Editing a nanobody against RegX3

The target is the sensory transduction protein RegX3 from Actinomycetota.

Target sequence: MNGDTITLPLKEFDLLEYLMRNSGRVLTRGQLIDRVWGADYVGDTKTLDVHVKRLRSKIEADPANPVHLVTVRGLGYKLEG

Starting nanobody, numbered sequentially rather than by an antibody scheme: EVQLVESGGGVVQPGGSLRLSCAASGSTDGIIFMYWYRQAAGIERELIATILYSGEMYYVDSVKGRFTISRDNSENTMYLQMNSLRAEDTGLYYCAARELLGRILSDYWGQGTLVTVSS

The predicted pose of the binder on its target:
């Protein structure tokens, strides 16, 4: 079981890296969308929530009860760690 | 590659204490998360504690107040202090690490250390 690997899709990596760089700070939905998809992004903002869900499935022991990638209601997301 | 080696398991009476250690070696620079898991017979392996590099600690409810996770300043060894042990704490205790190098996310597990709580 040692060395089991997943290659993160580029957007998931960008999301994780940005959150890790700002560990402990709440990043708003706008900040996350602007950073990962660009300031001109005009698509469905649920793309952020989908990528958070996918990232949780890869980094959380129990994605339904996240301890690292935490929702901050009304604001955005935070990485604990 | 990361290697994790647990130690400190043993047989203890209910109410007793044990201190588990997890020594990490190899290329450890990419480790982003470290965990303690346990597995009782016939049950799926469960996360019981994690410590973040910020120093924040998370525990499942069944061990809160009894177990304390910690990390050495060298950052190569993680500990689990287990107090007020109960029969239901019996199981194989695993150290685990999550590594991120570039876009590659990797999992590493120790072989486990056995804790038996019985008279």
């Amino acid at each position: 079981m040692n060395g089991d690997t997943i290659t993160l899709p580029l957007k998931e990596f960008d999301l994780l890296e940005y959150l890790m760089r700002n560990s402990g700070r709440v990043l708003t939905r706008g900040q996350l969308i602007d950073r990962v998809w660009g300031a001109d992004y005009v698509g469905d903002t649920k793309t952020l929530d989908v990528h958070v869900k996918r990232l949780r499935s890869k980094i959380e022991a129990d994605p339904a009860n996240p301890v690292h990638l935490v929702t901050v209601r009304g604001l955005g997301y935070k990485l604990e760690g | 590659e990361v290697q994790l080696v647990e130690s400190g398991g043993g047989v203890v009476q209910p109410g007793g204490s044990l201190r588990l250690s997890c020594a990490a070696s190899g290329s450890t620079d990419g480790i982003i998360f470290m965990y303690w898991y346990r597995q009782a017979a016939g049950i799926e392996r469960e996360l019981i504690a994690t410590i973040l590099y910020s120093g924040e600690m998370y525990y499942v409810d069944s061990v809160k107040g009894r177990f304390t996770i910690s990390r050495d300043n060298s950052e190569n060894t993680m500990y689990l202090q287990m107090n007020s042990l109960r029969a239901e704490d019996t199981g194989l205790y695993y150290c685990a690490a999550r590594e991120l190098l570039g876009r590659i996310l990797s999992d590493y597990w120790g072989q486990g250390t056995l804790v038996t709580v019985s008279s």

All structures and binding outcomes here are computed, not measured.

1. Q: Binder S106, in CDR3, grazes target D4 and T5. In a word or two, what is the predicted binding consequence of S106T? A: None. The threonine rests against target G3 and T5, while binder Y108 loses target N2, possibly an even trade. The starting sequence remains the working design.

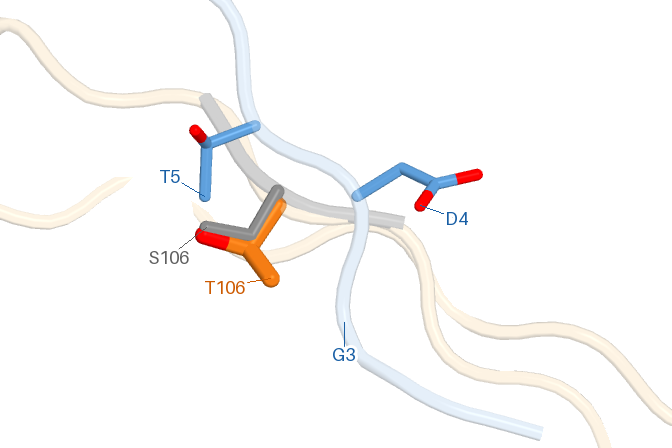
S106T beside target G3, D4 and T5, with the old side chain gray, the new one orange and target residues blue. The close-ups each come from a single predicted structure, whose polar contacts are dashed; the description keeps to bonds found in a majority of the models.

2. Q: In CDR3, R98 hydrogen-bonds to the backbone of target K58 and I59, while R103 bonds to the backbone of target L8 and lies against T7, L10 and F13. Is predicted binding lower or higher after R98Y/R103T? A: Much lower, and the variant is dropped. It cannot be placed reliably on the target. Losing the arginines' reach and hydrogen bonds may be responsible, but neither edit is isolated.

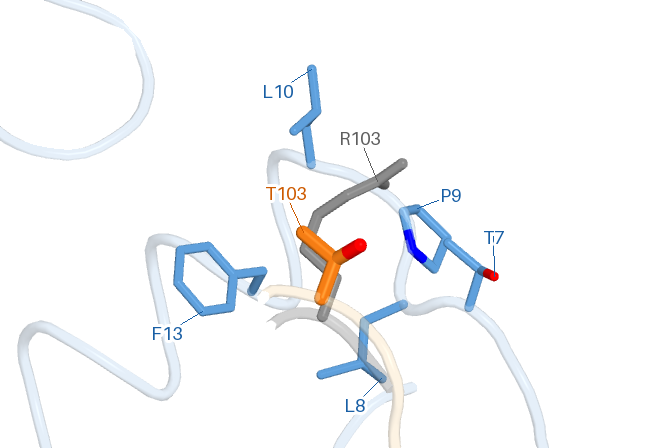
R103T with target T7, L8, L10 and F13.

3. Q: L52 in CDR2 contacts target E80; in CDR3, L100 contacts target L16, and Y108 meets target N2 and G3. What is the expected net effect of L52I/L100Q/Y108R on binding? A: A large loss, so the variant is discarded. I52 touches target E80 and G81, Q100 trades L16 for a hydrogen bond to target E17, and R108 only brushes N2. Reduced nonpolar packing in CDR3 is one possible cause.

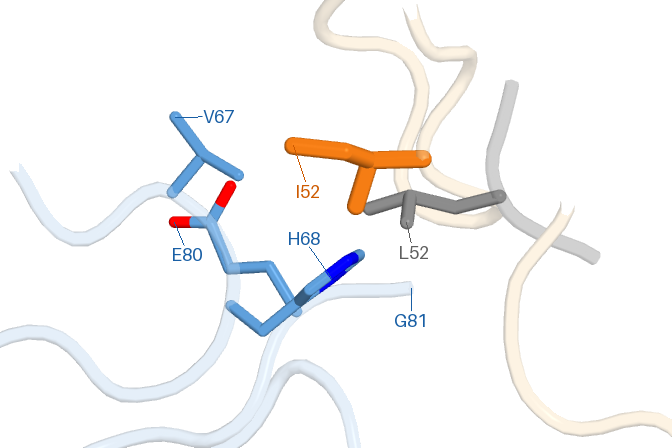
L52I with target V67, H68, E80 and G81.

4. Q: F33 in CDR1 sits against target I59 and H68. Is F33I predicted to compromise binding? A: Yes, severely, so F33 stays. No dependable bound arrangement emerges. A shorter, branched side chain probably cannot replace the broad phenyl ring.

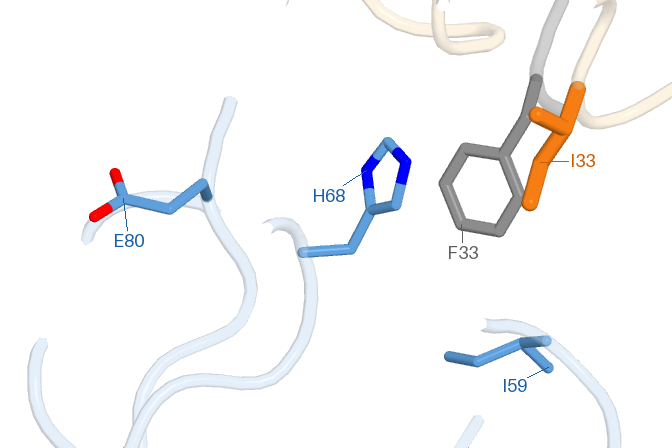
F33I with target I59, H68 and E80.

5. Q: Binder R103 lies along target T7, L10 and F13, and bonds to L8 through both backbone and side chain. Does R103F give better predicted affinity than the working design has? A: No, poorer, and R103 stays. Phenylalanine keeps the backbone pairing and the contacts with L10 and F13, but loses T7 and the side-chain hydrogen bond. Arginine appears to supply more than bulk.

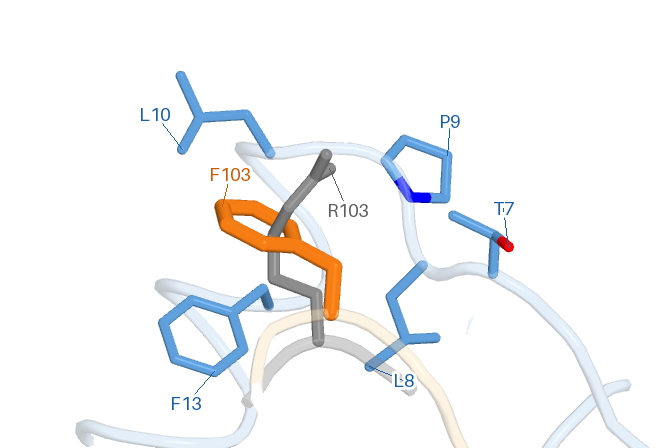
R103F with target T7, L8, L10 and F13.

6. Q: T50 in CDR2 skims target V67 and H68, and D107 in CDR3 pairs its backbone with target G3 and D4. True or false: T50N/D107F is predicted to bind less tightly than the working design. A: False; modelled binding is roughly equal, and neither edit is kept. F107 preserves the pairing, which needs no particular side-chain group. N50 bonds to the backbone of target G81, perhaps offsetting the contacts lost by binder L47 with A61 and binder R98 with I59.

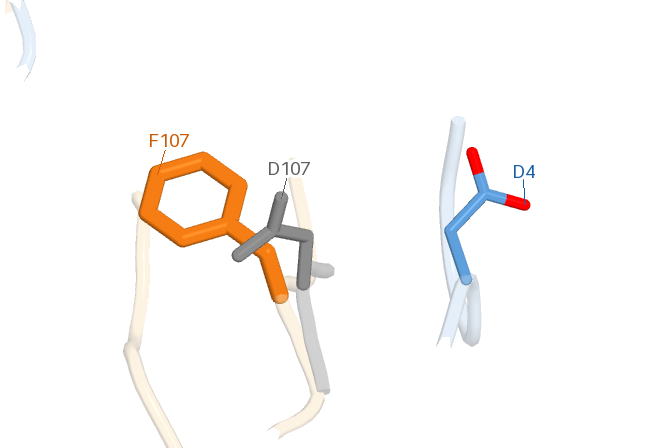
D107F with target D4.

7. Q: Y58 in CDR2 leans on target V67. Briefly, what is the predicted binding consequence of Y58H? A: None, so Y58 stays. Histidine still meets V67, and binder L52 gains target V67 and H68. A smaller ring seems sufficient here.

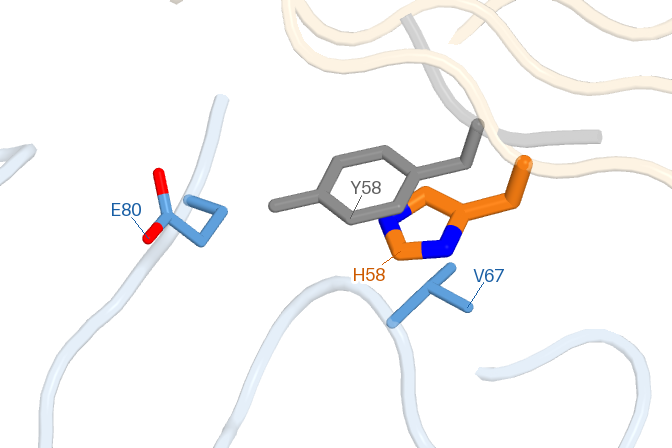
Y58H with target V67 and E80.

8. Q: Binder F33 contacts target I59 and H68. Is computed binding lower or higher after F33H? A: Far lower, with no trustworthy placement, and the edit is rejected. Together with F33I, this suggests that the site needs both a flat ring and a nonpolar surface.

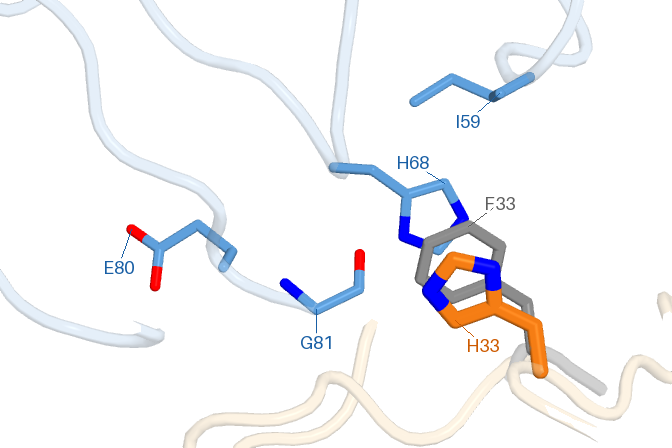
F33H with target I59, H68, E80 and G81.

9. Q: Binder L52 touches target E80, and binder Y58 touches target V67. What net effect on binding is predicted for L52Y/Y58F? A: A large loss, and both edits are dropped. The complex is too uncertain to read contacts from. Since position 58 tolerates histidine, crowding by tyrosine at 52 is the likelier cause, though it is not tested alone.

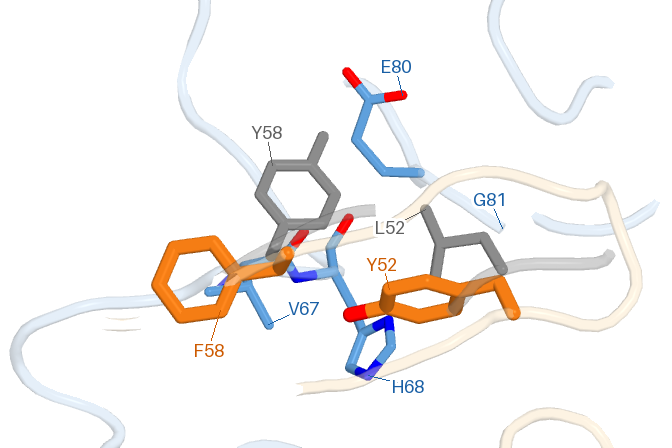
L52Y/Y58F overlaid on the working design's pose, with target V67, H68, E80 and G81.

10. Q: E56 in CDR2 lies close to target E80. Is E56S predicted to compromise binding? A: No, it strengthens predicted binding and enters the working design. Serine merely grazes target G81, so relief of repulsion between two negative charges is the likely reason. Binder Y53 also gains target M20, S23 and L79, while binder R98 loses I59.

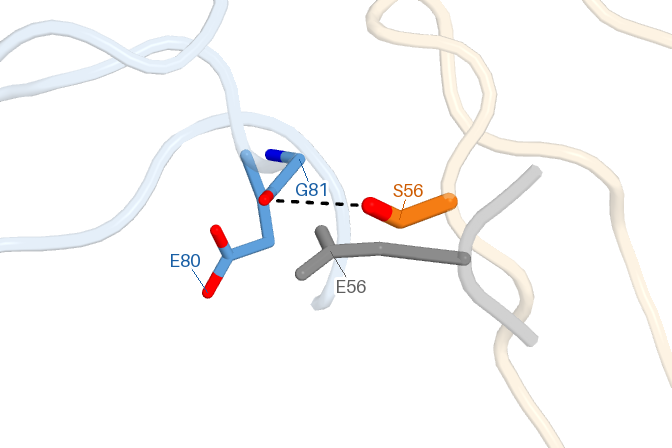
E56S with target E80 and G81.

11. Q: Binder Y53, in CDR2, now contacts target M20, S23 and L79. Binder R103 engages target T7, L8, L10 and F13, and its neighbor I104 meets target T5. Does Y53F/R103S/I104Y give better predicted affinity? A: No, far poorer, and the variant is set aside. It has no reliable bound position. Losing arginine at 103 would fit variants 2 and 5, but the other edits may contribute.

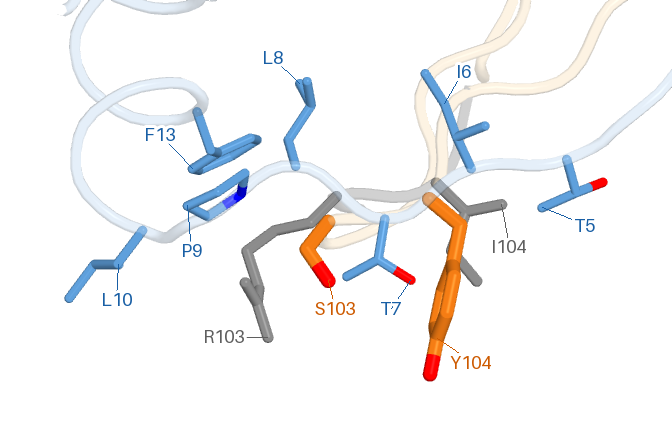
R103S/I104Y with target T5 through L10, and F13.

12. Q: S54 in CDR2 hydrogen-bonds to the backbone of target E80 and G81, and binder I104 rests on target T5. True or false: S54D/I104T is expected to bind less tightly than the working design. A: True, so it is not adopted. T104 keeps T5, D54 bonds to target S23 instead, and binder Y53 loses target L79. Aspartate lacks serine's hydroxyl donor, so the forfeited backbone bonds may explain the decline.

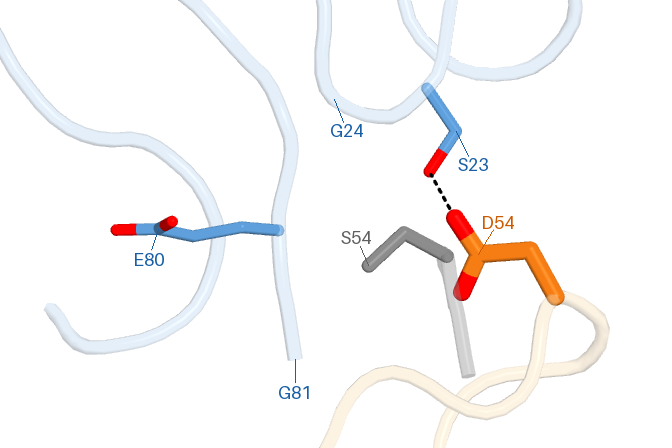
S54D with target S23, G24, E80 and G81.

13. Q: L105 in CDR3 pairs its backbone with target I6 and nestles against L8 and K58. What is the predicted binding consequence of L105E? A: Steep decline, so L105 stays. No convincing complex forms in the prediction. Despite the nearby lysine, a carboxylate is probably costly to bury beside nonpolar I6 and L8.

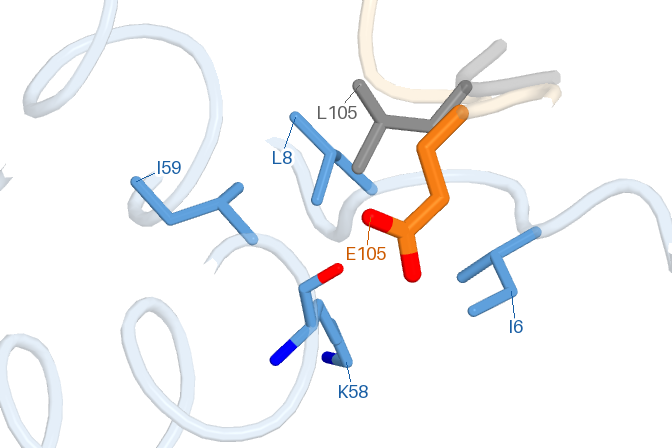
L105E overlaid on the working design's pose, with target I6, L8, K58 and I59.

14. Q: M57 in CDR2 has no consistent target contact, and binder D107 now only brushes target N2 and G3. Is predicted binding lower or higher after M57T/D107T? A: Higher, and both edits join the working design. T107 restores backbone pairing with target G3 and D4, while T57 grazes G81. Binder T50 gains target H68 and a bond to G81, as binder S54 loses its G81 bond and Y53 loses some packing. Removing an acid near D4 may help, but the credit cannot be divided.

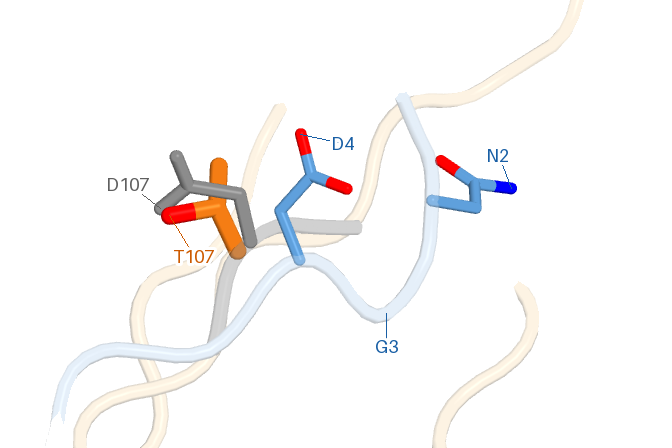
D107T with target N2, G3 and D4.

15. Q: Binder L52 now contacts target L79, E80 and G81, binder S54 bonds to target S23, and binder S106 skims target D4 and T5. What is the computed net effect of L52I/S54D/S106T on binding? A: A net gain, and all three are carried forward. I52 keeps E80 and G81, D54 keeps S23, and T106 settles against target G3 and T5. Binder Y53 gains a bond to S23, and binder F33 exchanges I59 for L79. Unlike in variant 12, position 54 has no bonds to the target backbone to lose, which may explain why aspartate now fits.

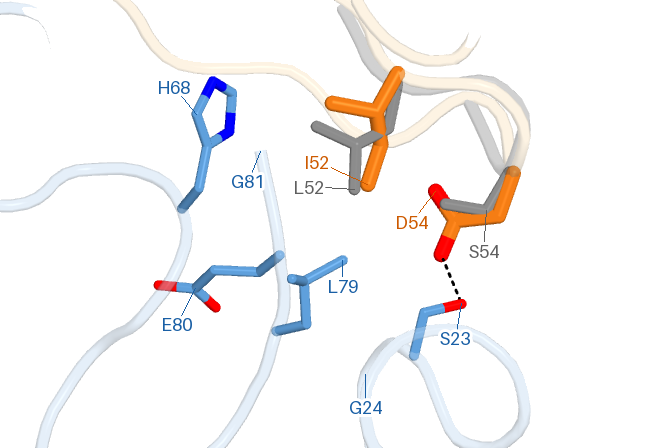
L52I/S54D with target S23, H68, L79, E80 and G81.

16. Q: Binder Y53 lies against target M20, S23 and L79, bonding to S23 and the M20 backbone. Binder I104 and T106 both touch target T5, and T106 also reaches G3. Is Y53F/I104T/T106S predicted to compromise binding? A: No, modelled binding is intact, and the working design stands. F53 keeps the packing without the bonds, T104 keeps T5, and S106 makes only light contact. The tyrosine hydroxyl appears dispensable.

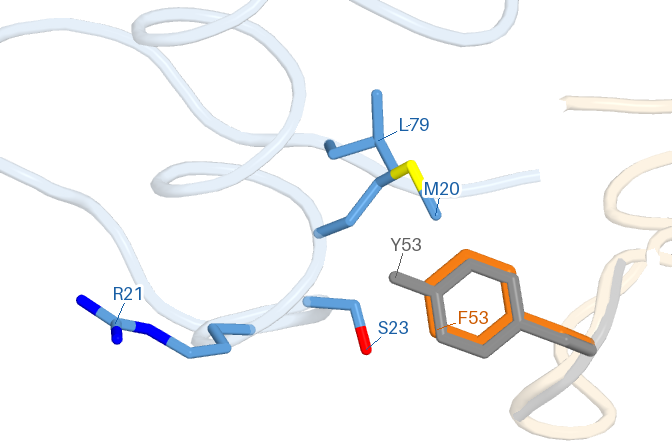
Y53F with target M20, R21, S23 and L79.

17. Q: Binder T50 touches target H68 and bonds to the G81 backbone, while binder Y53 engages target M20, S23 and L79. Does T50V/Y53F give better predicted affinity? A: No, about equal, and neither edit is kept. V50 only skims target V67 and H68, F53 retains its packing, and binder L100 gains target F13 and M20. Either the lost hydrogen bonds matter little or the new packing compensates.

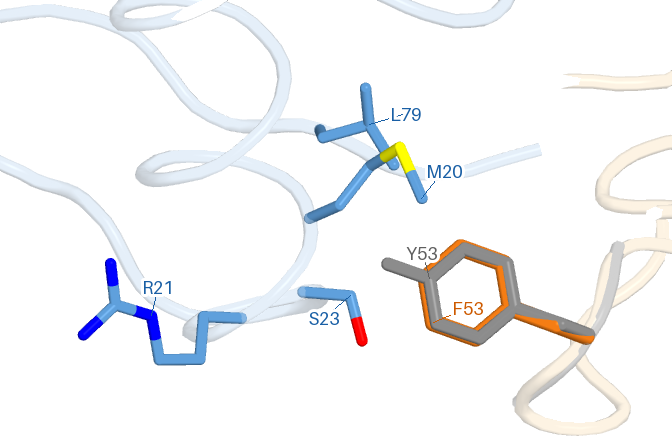
Y53F beside target M20, R21, S23 and L79.

18. Q: In CDR3, G102 grazes target F13, T106 contacts target G3 and T5, and T107 pairs its backbone with target D4. True or false: G102L/T106N/T107Y is predicted to bind less tightly than the working design. A: False; computed binding is roughly equal, and the edits are not adopted. L102 still only grazes F13, N106 bonds to T5, and Y107 lies loosely along target M1 to D4. Packing elsewhere is both gained and lost, so the contacts offer no clear explanation.

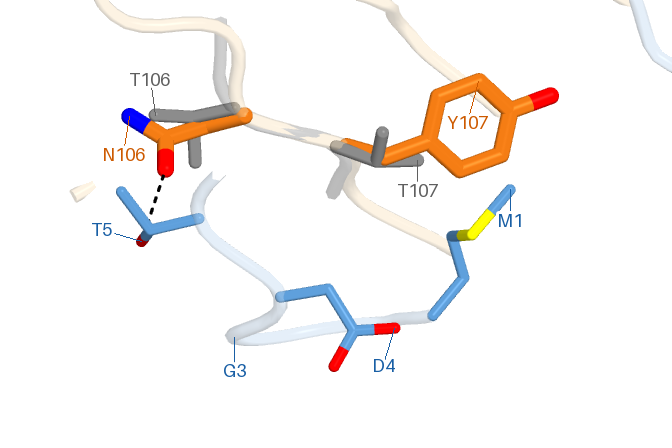
T106N/T107Y with target M1, G3, D4 and T5.

The best design overall is variant 15, which carries L52I/S54D/E56S/M57T/S106T/D107T. It is predicted to bind far better than the start, and its interface is modelled with confidence.

Final sequence: EVQLVESGGGVVQPGGSLRLSCAASGSTDGIIFMYWYRQAAGIERELIATIIYDGSTYYVDSVKGRFTISRDNSENTMYLQMNSLRAEDTGLYYCAARELLGRILTTYWGQGTLVTVSS

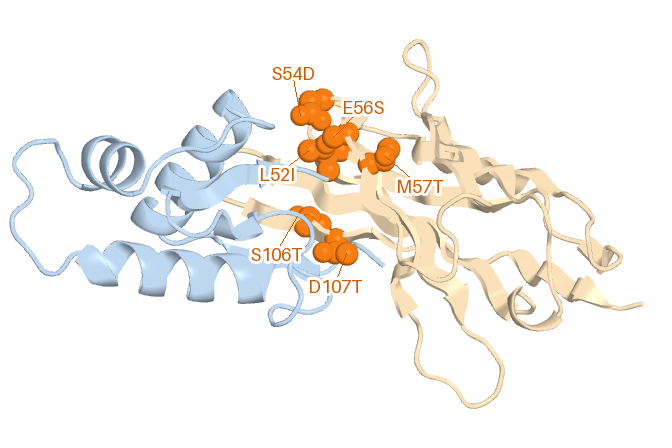
The whole final complex, with the target pale blue, the binder pale orange and side chains that differ from the start as orange spheres.

The predictions favor a binder whose CDR3 runs along the target's N-terminal stretch, with the backbones of binder 103, 105 and 107 paired to target L8, I6 and D4. Arginine suits 103, where it combines packing with a side-chain hydrogen bond, and leucine suits 105. In CDR1, they favor phenylalanine at 33, against target H68. Binder R98, L100 and Y108 are prudent to keep, although each is replaced only alongside other edits.

Near the target's C-terminus, the predictions favor a small neutral residue at binder 56, an aliphatic one at 52, and an aromatic ring at 53 against target M20 and L79. Threonines at 57 and 107 help as a pair, and I52, D54 and T106 help as a group once that pair is present. Binder positions 50, 58, 102, 104, 106 and 107 tolerate some variety.

They disfavor glutamate at binder 56 or 105, isoleucine or histidine at 33, and replacement of R103. A bulky ring at 52 is probably also best avoided, as is aspartate at 54 while a serine there is bonding to the target backbone.